Mutating an antibody against a Sorangium Nif11 domain protein

The target is a Nif11 domain-containing protein from Sorangium: MTSKKSEAELIGRAVVDSSFRQQLLADPERTIEAEGYDVGAETLQRIRDAATSTPEAVDAAISAAAREGGVGM

The starting binder is an antibody Fv: VH: EVTLKESGPALVKPTQTLTLTCTFSGFSSSTSFIGVGWIRQPPGKALEWLANIWWNDGKHYNPSLKNRLTISKDTSKNQVVLTMTNMDPVDTATYYCARLTYMTLGVWGQGTMVTVSS VL: DIQMTQSPSSLSASVGDRVTITCLASEDINNNLAWYQQKPGKAPKLLIYAASYLQSGVPSRFSGSGSGTDYTLTISSLQPEDFATYYCQQPYKTPLTFGGGTKVEIK

Structure prediction before any mutation:
Amino acid sequence: MTSKKSEAELIGRAVVDSSFRQQLLADPERTIEAEGYDVGAETLQRIRDAATSTPEAVDAAISAAAREGGVGM
Amino acid sequence: EVTLKESGPALVKPTQTLTLTCTFSGFSSSTSFIGVGWIRQPPGKALEWLANIWWNDGKHYNPSLKNRLTISKDTSKNQVVLTMTNMDPVDTATYYCARLTYMTLGVWGQGTMVTVSS
Amino acid sequence: DIQMTQSPSSLSASVGDRVTITCLASEDINNNLAWYQQKPGKAPKLLIYAASYLQSGVPSRFSGSGSGTDYTLTISSLQPEDFATYYCQQPYKTPLTFGGGTKVEIK
């Protein structure tokens, strides 16, 4: 019996772990399933929207959000 | 199964406009976050990225091809269209379309050879 | 633009050999690197994304490593079907750029 990890855990990991963020954005559904996350539709859509950007742009957005008090993906 | 297939003319004369269509299948609209990219490969040479378009209609173009490229999509037909103006013999290549996720080209079409010659 | 330099441009190897191909980016790409395999007359096939993550259906003898500007594709025990040309590619920023390729030939 295994409970799934929360979407808050997913977002937190994606913000701080560049390698995991790249894995997630390159293949969101496979990564979420393989890593065992429970993700709501709104969060999945945010991940998909971020995946339509360059990794350079995503890195810049995360850095900017950290300076202004943090915003998830 | 996700598939992509390129279609267009095999032969184009210099100065003409090339129009290529990428038809894709195996996507569910409920699960698709997709981009489609175009890449070319001259015979015996390396790959060169041309352009891509996202499901939200966002676009990127290779600046080395200046204003020669236009990319568009028709989601009702599962098609992406690339237009390249003022073709020249140096543009002779195999042209591929590919499914793009986070700028990674995960699934490729078989390619279509385009020869630019008089 | 980010230039990708592959080495070697070609190599000869025998079945069972360990093969290593390197890729250097002209600037830090923060693990944003993909490896592709291409056989003659065929489209490229994605092997590895994000420097080290294996694409679904790719044999485990393929692995990727590296960080910053220096990246490596390794084939731990070369098989007959692995004779092909390999390309690295950075998806970090536009224009997306590819390495010049490494042709792996039978010895």

The site is mostly helical. H:Tyr102, in CDR-H3, lies against target Gln22, Leu25, Ala26, Ala51, Pro55 and Val58. CDR-H1 and CDR-H2 reach Arg48 and Thr52, while the light chain covers patches around Gln22 and Glu56. H: and L: mark the binder's heavy and light chains, unprefixed residues belong to the target, and numbering is sequential along each chain.

All structures and changes in binding here are computed predictions, unconfirmed by experiment. Each variant is built on the running best and compared with it.

Q: What does H:T31E do in CDR-H1?

A: It ties with the starting design in silico and is not kept. The backbone of H:Thr31 hydrogen-bonds to Arg48. Glutamate could in principle pair with that arginine, but it forms no lasting target contact.

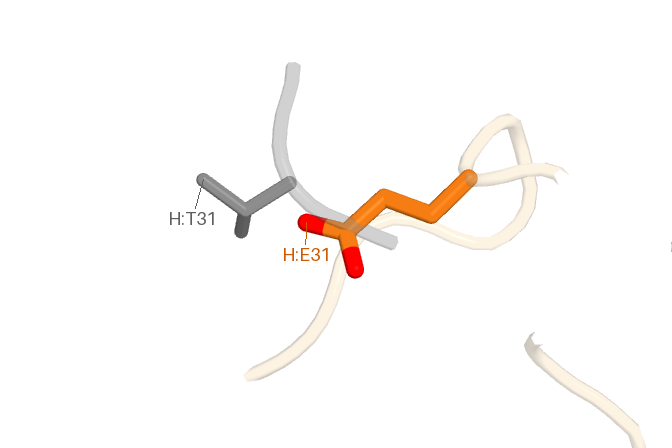
H:T31E, with the old binder laid onto the new pose: old side chain gray, new orange, and no target residue (blue in close-ups) near enough to draw. Here and below, any dashes link polar atoms that lie close in one sampled model; the text goes by what most predictions agree on, which may be fewer bonds.

Q: How does H:T104W fare in CDR-H3?

A: It underperforms by a wide margin in silico. H:Thr104 only grazes Ala26, and the variant cannot be placed reliably on the target. There may be too little room for an indole ring.

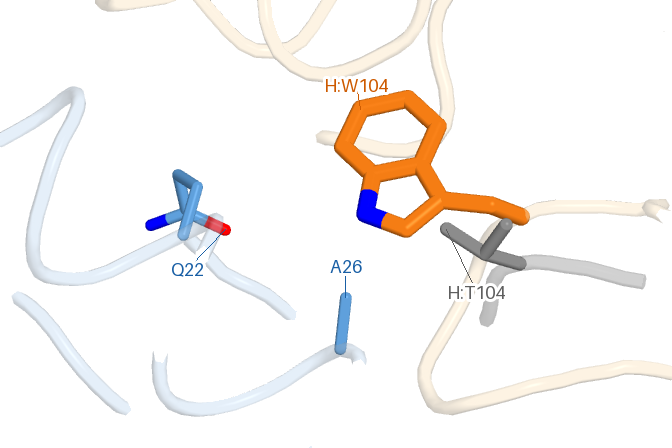
H:T104W beside target Gln22 and Ala26.

Q: What happens when H:Y102F removes the tyrosine's hydroxyl?

A: The variant underperforms in silico. H:Tyr102 combines broad packing with a backbone-to-backbone hydrogen bond to Ala51. Phenylalanine keeps the ring, yet its complex is uncertain, which suggests that the hydroxyl matters.

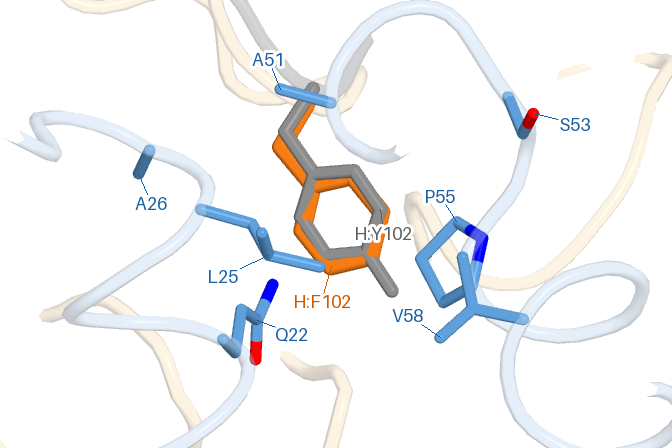
H:Y102F among target Gln22, Leu25, Ala51, Pro55 and Val58.

Q: What about L:A50M in CDR-L2?

A: In silico, it underperforms badly. The methyl group of L:Ala50 rests against Gln22. No dependable pose emerges with methionine, whose longer side chain may crowd that contact.

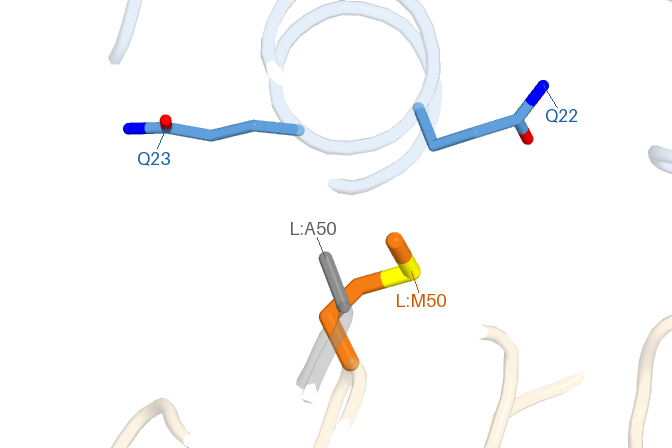
L:A50M beside target Gln22 and Gln23.

Q: How does L:N32L affect the design?

A: It underperforms heavily in silico. L:Asn32, in CDR-L1, sits against Gln22 and Pro55, and its backbone hydrogen-bonds to Gln22. Leucine is similar in size but leaves the pose uncertain, so a flat, polar amide may suit the neighbouring glutamine better.

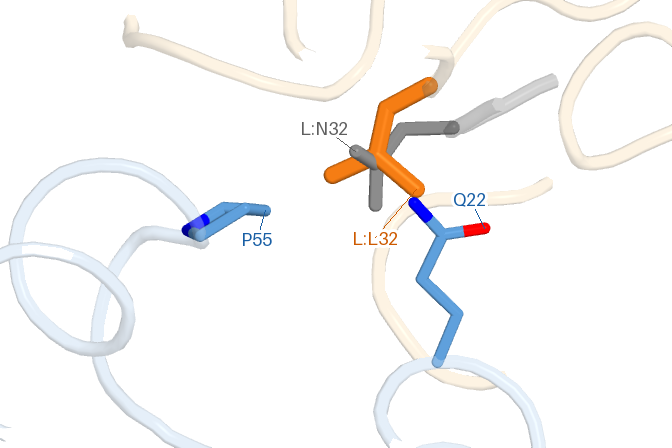
L:N32L with target Gln22 and Pro55.

Q: What comes of exchanging aromatics in CDR-H2 with H:W55Y?

A: This variant outperforms the starting design in silico and becomes the running best. H:Trp55 only brushes Gln45, Asp49 and Thr52, whereas tyrosine hydrogen-bonds to Gln45 and Asp49 and packs against Thr52. Its hydroxyl can both donate and accept hydrogen bonds, which probably suits this polar stretch of helix.

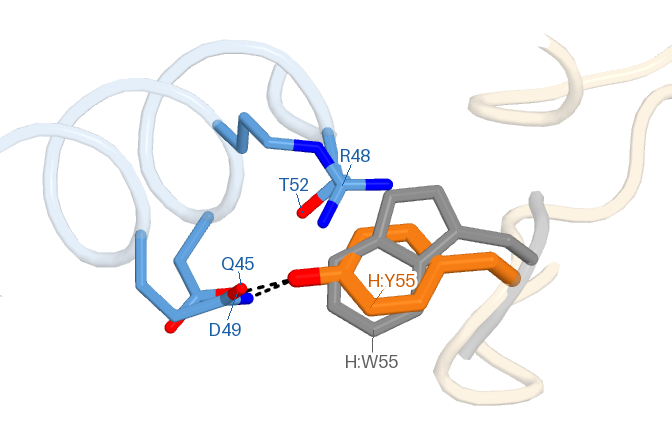
H:W55Y with target Gln45, Arg48, Asp49 and Thr52.

Q: With H:W55Y carried forward, what does H:Y102W do?

A: It greatly underperforms in silico. In the running best, H:Tyr102 nestles among Leu25, Ala51, Ser53, Pro55 and Val58, keeping its backbone bond to Ala51. Tryptophan yields no reliable pose and may be too bulky for that space.

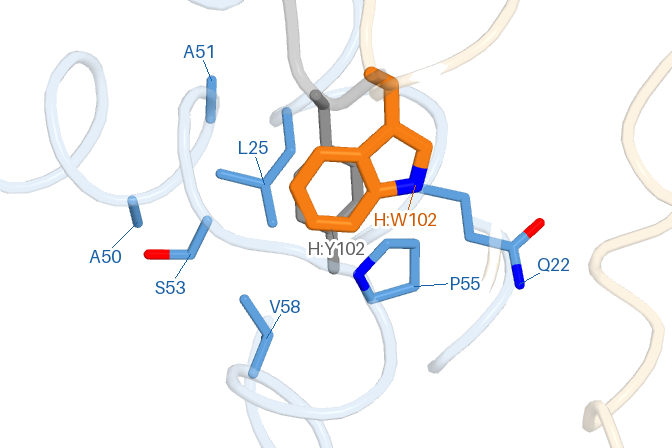
H:Y102W among target Leu25, Ala51, Ser53, Pro55 and Val58.

Q: How does L:Y92A fare in CDR-L3?

A: The variant underperforms sharply in silico. L:Tyr92 lies against Pro55 and Glu56 and shares a backbone hydrogen bond with Glu56. The alanine complex is uncertain, but aromatic rings pack well on proline, and losing that surface is a plausible cost.

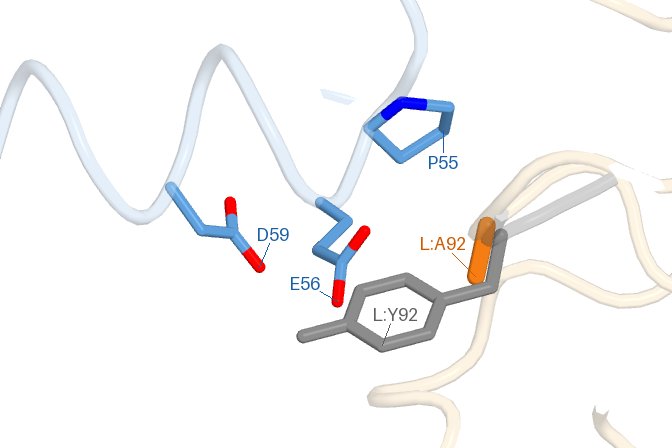
L:Y92A laid onto the earlier design's pose, with target Pro55, Glu56 and Asp59.

Q: What if H:Y102D puts a charge in CDR-H3?

A: It underperforms severely in silico, with no trustworthy pose. Aspartate removes the ring and would bring a carboxylate near Leu25, Pro55 and Val58, which probably cannot compensate for the water it sheds.

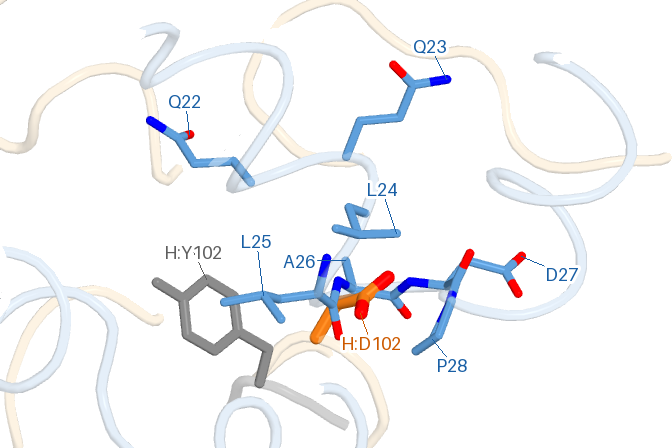
H:Y102D laid onto the earlier design's pose, with target residues Gln22 through Pro28.

Q: And the neighbouring mutation H:T101L?

A: This one underperforms in silico. Both threonine and leucine touch Ala26, but contacts shift elsewhere. H:Tyr55 gains packing with Arg48, H:Tyr102 with Ala26, and L:Tyr53 with Ser19. Meanwhile H:Tyr102 loses its backbone bond to Ala51, and L:Tyr49 loses Ala26. The losses seem to outweigh the gains.

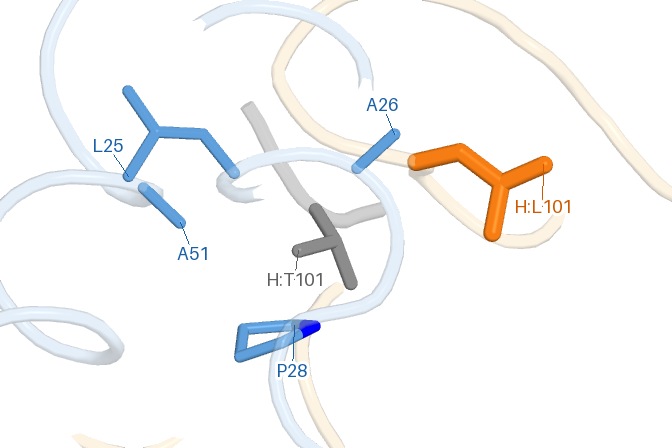
H:T101L with target Leu25, Ala26, Pro28 and Ala51.

Q: What does a branched side chain do in L:Y92V?

A: In silico, it underperforms by a long way. Valine is hydrophobic, but probably too short to replace the tyrosine's packing on Pro55 and Glu56. Its own contacts are too uncertain to read.

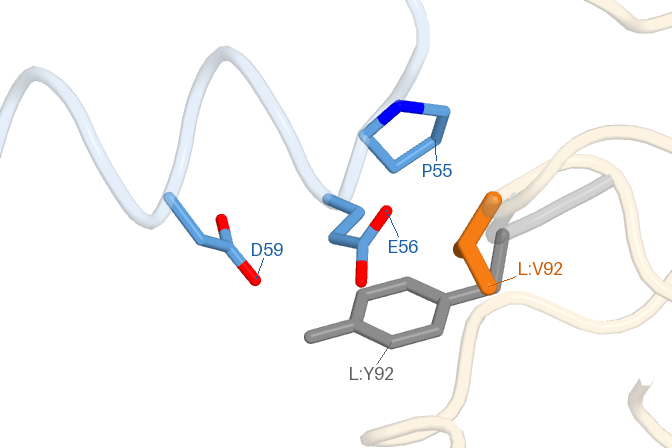
L:Y92V laid onto the earlier design's pose, with target Pro55, Glu56 and Asp59.

Q: How does H:Y102A compare?

A: It strongly underperforms the running best in silico. Alanine touches Leu25 and Ala26 but gives up Ala51, Ser53, Pro55 and Val58, including the backbone bond. H:Met103 also loses Pro55, although H:Ser32 picks up Arg48. The ring appears to help seat the surrounding loop.

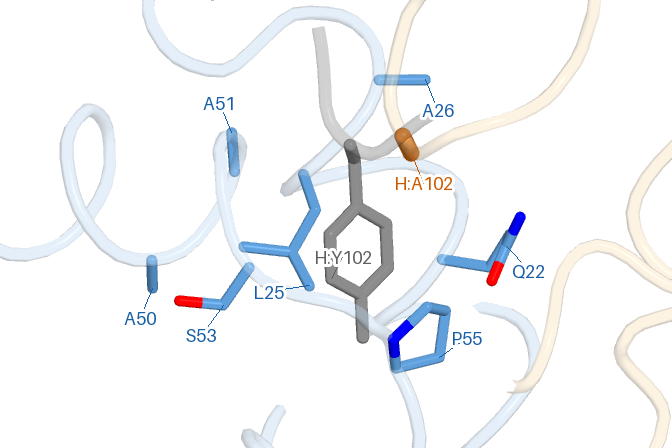
H:Y102A among target Leu25, Ala26, Ala51, Ser53 and Pro55.

Q: What does H:Y102F do now that H:Tyr55 is present?

A: It underperforms by a large margin in silico. Phenylalanine keeps the Ala51 backbone bond and most of the packing, trading Ser53 for Gln22, Ala26 and Thr54. Elsewhere, H:Thr101 gains a hydrogen bond to the Ala26 backbone, H:Ser32 meets Arg48, and L:Tyr53 meets Ser19. These contacts do not explain the drop.

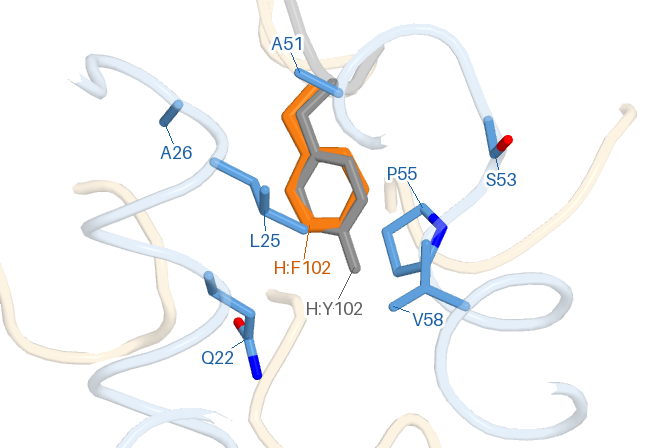
H:Y102F with target Gln22, Leu25, Ala26, Ala51, Ser53, Pro55 and Val58.

Q: What follows from H:I34L in CDR-H1?

A: The variant comes out about level in silico and is not carried forward. H:Ile34 skims Arg48 and Thr52, while leucine holds no stable contact. H:Tyr55 loses its hydrogen bond to Gln45, hinting that this bond alone is not decisive.

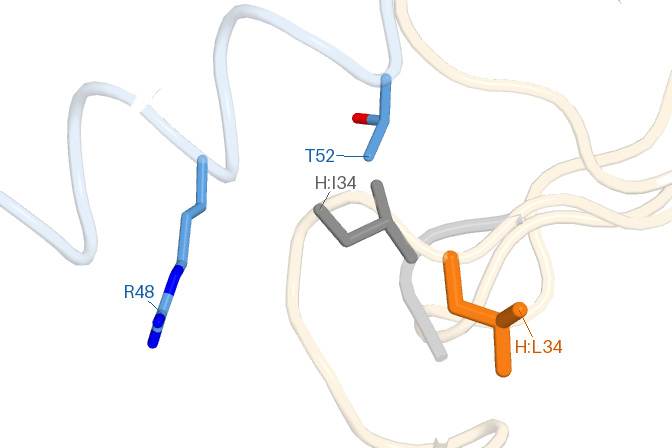
H:I34L near target Arg48 and Thr52.

Q: How does H:W54F fare in CDR-H2?

A: It outperforms the running best in silico and takes its place. Phenylalanine still packs against Thr52, though it loses the tryptophan's hydrogen bond to that residue's backbone. In CDR-H1, H:Ser29 gains a backbone hydrogen bond to Arg48, and H:Ser32 and H:Ile34 now pack against the same arginine. The smaller ring may let this adjacent loop settle closer.

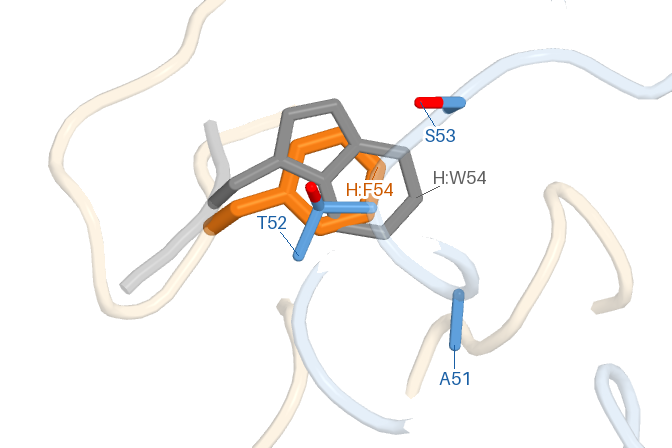
H:W54F beside target Ala51, Thr52 and Ser53.

Q: On top of H:W54F + H:W55Y, what does L:K93R do?

A: It roughly matches the running best in silico, so lysine stays. Both side chains lie against Glu56, and arginine adds a salt bridge. Competition from water may leave that ion pair with little net benefit.

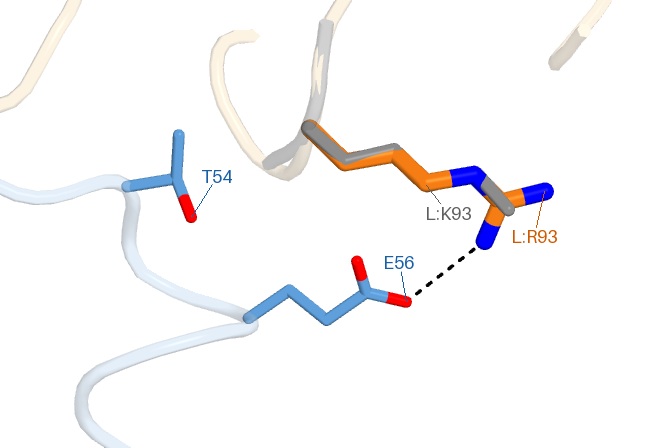
L:K93R with target Thr54 and Glu56.

Q: What about H:K59I in CDR-H2?

A: Little changes in silico, and the mutation is dropped. Neither lysine nor isoleucine keeps contact with the target, which probably explains the indifference.

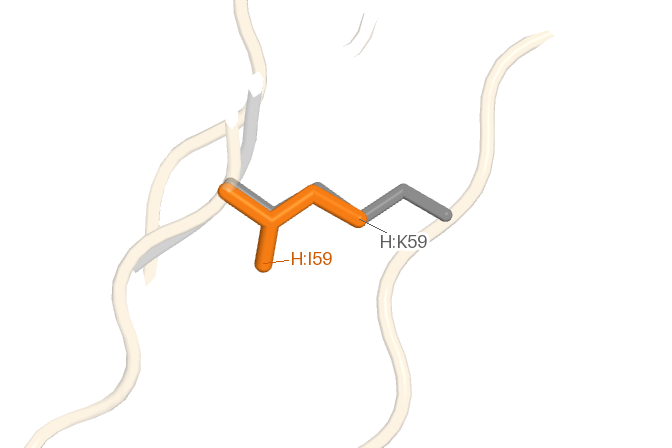
H:K59I, with no target residue close enough to draw.

Q: What is the effect of H:N56E in the same loop?

A: It underperforms steeply in silico. H:Asn56 hydrogen-bonds to Thr52 and packs against it. Glutamate does neither, and the bond from H:Ser29 to Arg48 also disappears. Its extra length, or repulsion from nearby Asp49, could be responsible.

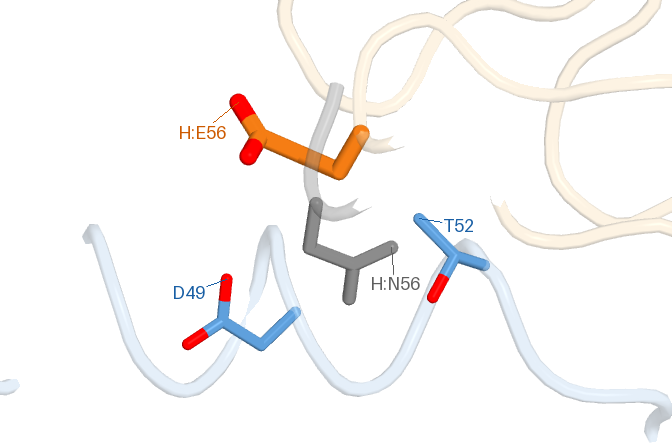
H:N56E near target Asp49 and Thr52.

The best design overall carries H:W54F + H:W55Y and far outperforms the start in silico, with a confidently predicted interface: VH: EVTLKESGPALVKPTQTLTLTCTFSGFSSSTSFIGVGWIRQPPGKALEWLANIFYNDGKHYNPSLKNRLTISKDTSKNQVVLTMTNMDPVDTATYYCARLTYMTLGVWGQGTMVTVSS VL: DIQMTQSPSSLSASVGDRVTITCLASEDINNNLAWYQQKPGKAPKLLIYAASYLQSGVPSRFSGSGSGTDYTLTISSLQPEDFATYYCQQPYKTPLTFGGGTKVEIK

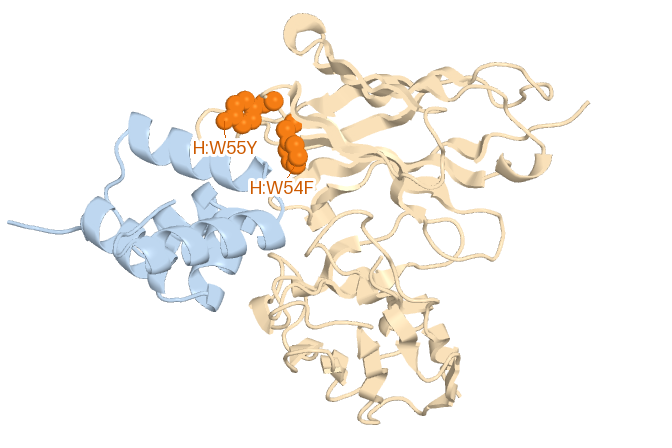
The final complex, with the target pale blue, the binder pale orange and the side chains changed from the start as orange spheres.

So what does this target want from a binder? The predictions favor tyrosine at H:102, packed among Leu25, Ala51, Pro55 and Val58, with its backbone bonded to Ala51. Phenylalanine, tryptophan, aspartate and alanine all fall short there. They also favor L:Tyr92 against Pro55 and Glu56, where small aliphatic side chains are poor substitutes.

Along the helix from Gln45 to Thr52, the preferred set is a compact ring at H:Phe54, a hydrogen-bonding ring at H:Tyr55 and a short neutral amide at H:Asn56, with CDR-H1 gathered around Arg48. Near Gln22 and Ala26, the models prefer small or polar residues: L:Asn32, L:Ala50, H:Thr101 and H:Thr104.

The predictions argue against larger or greasier side chains at those small or polar positions, and against acidic ones at H:102 or H:56. The mutations tried at H:31, H:34, H:59 and L:93 make little computed difference, even when one adds a salt bridge.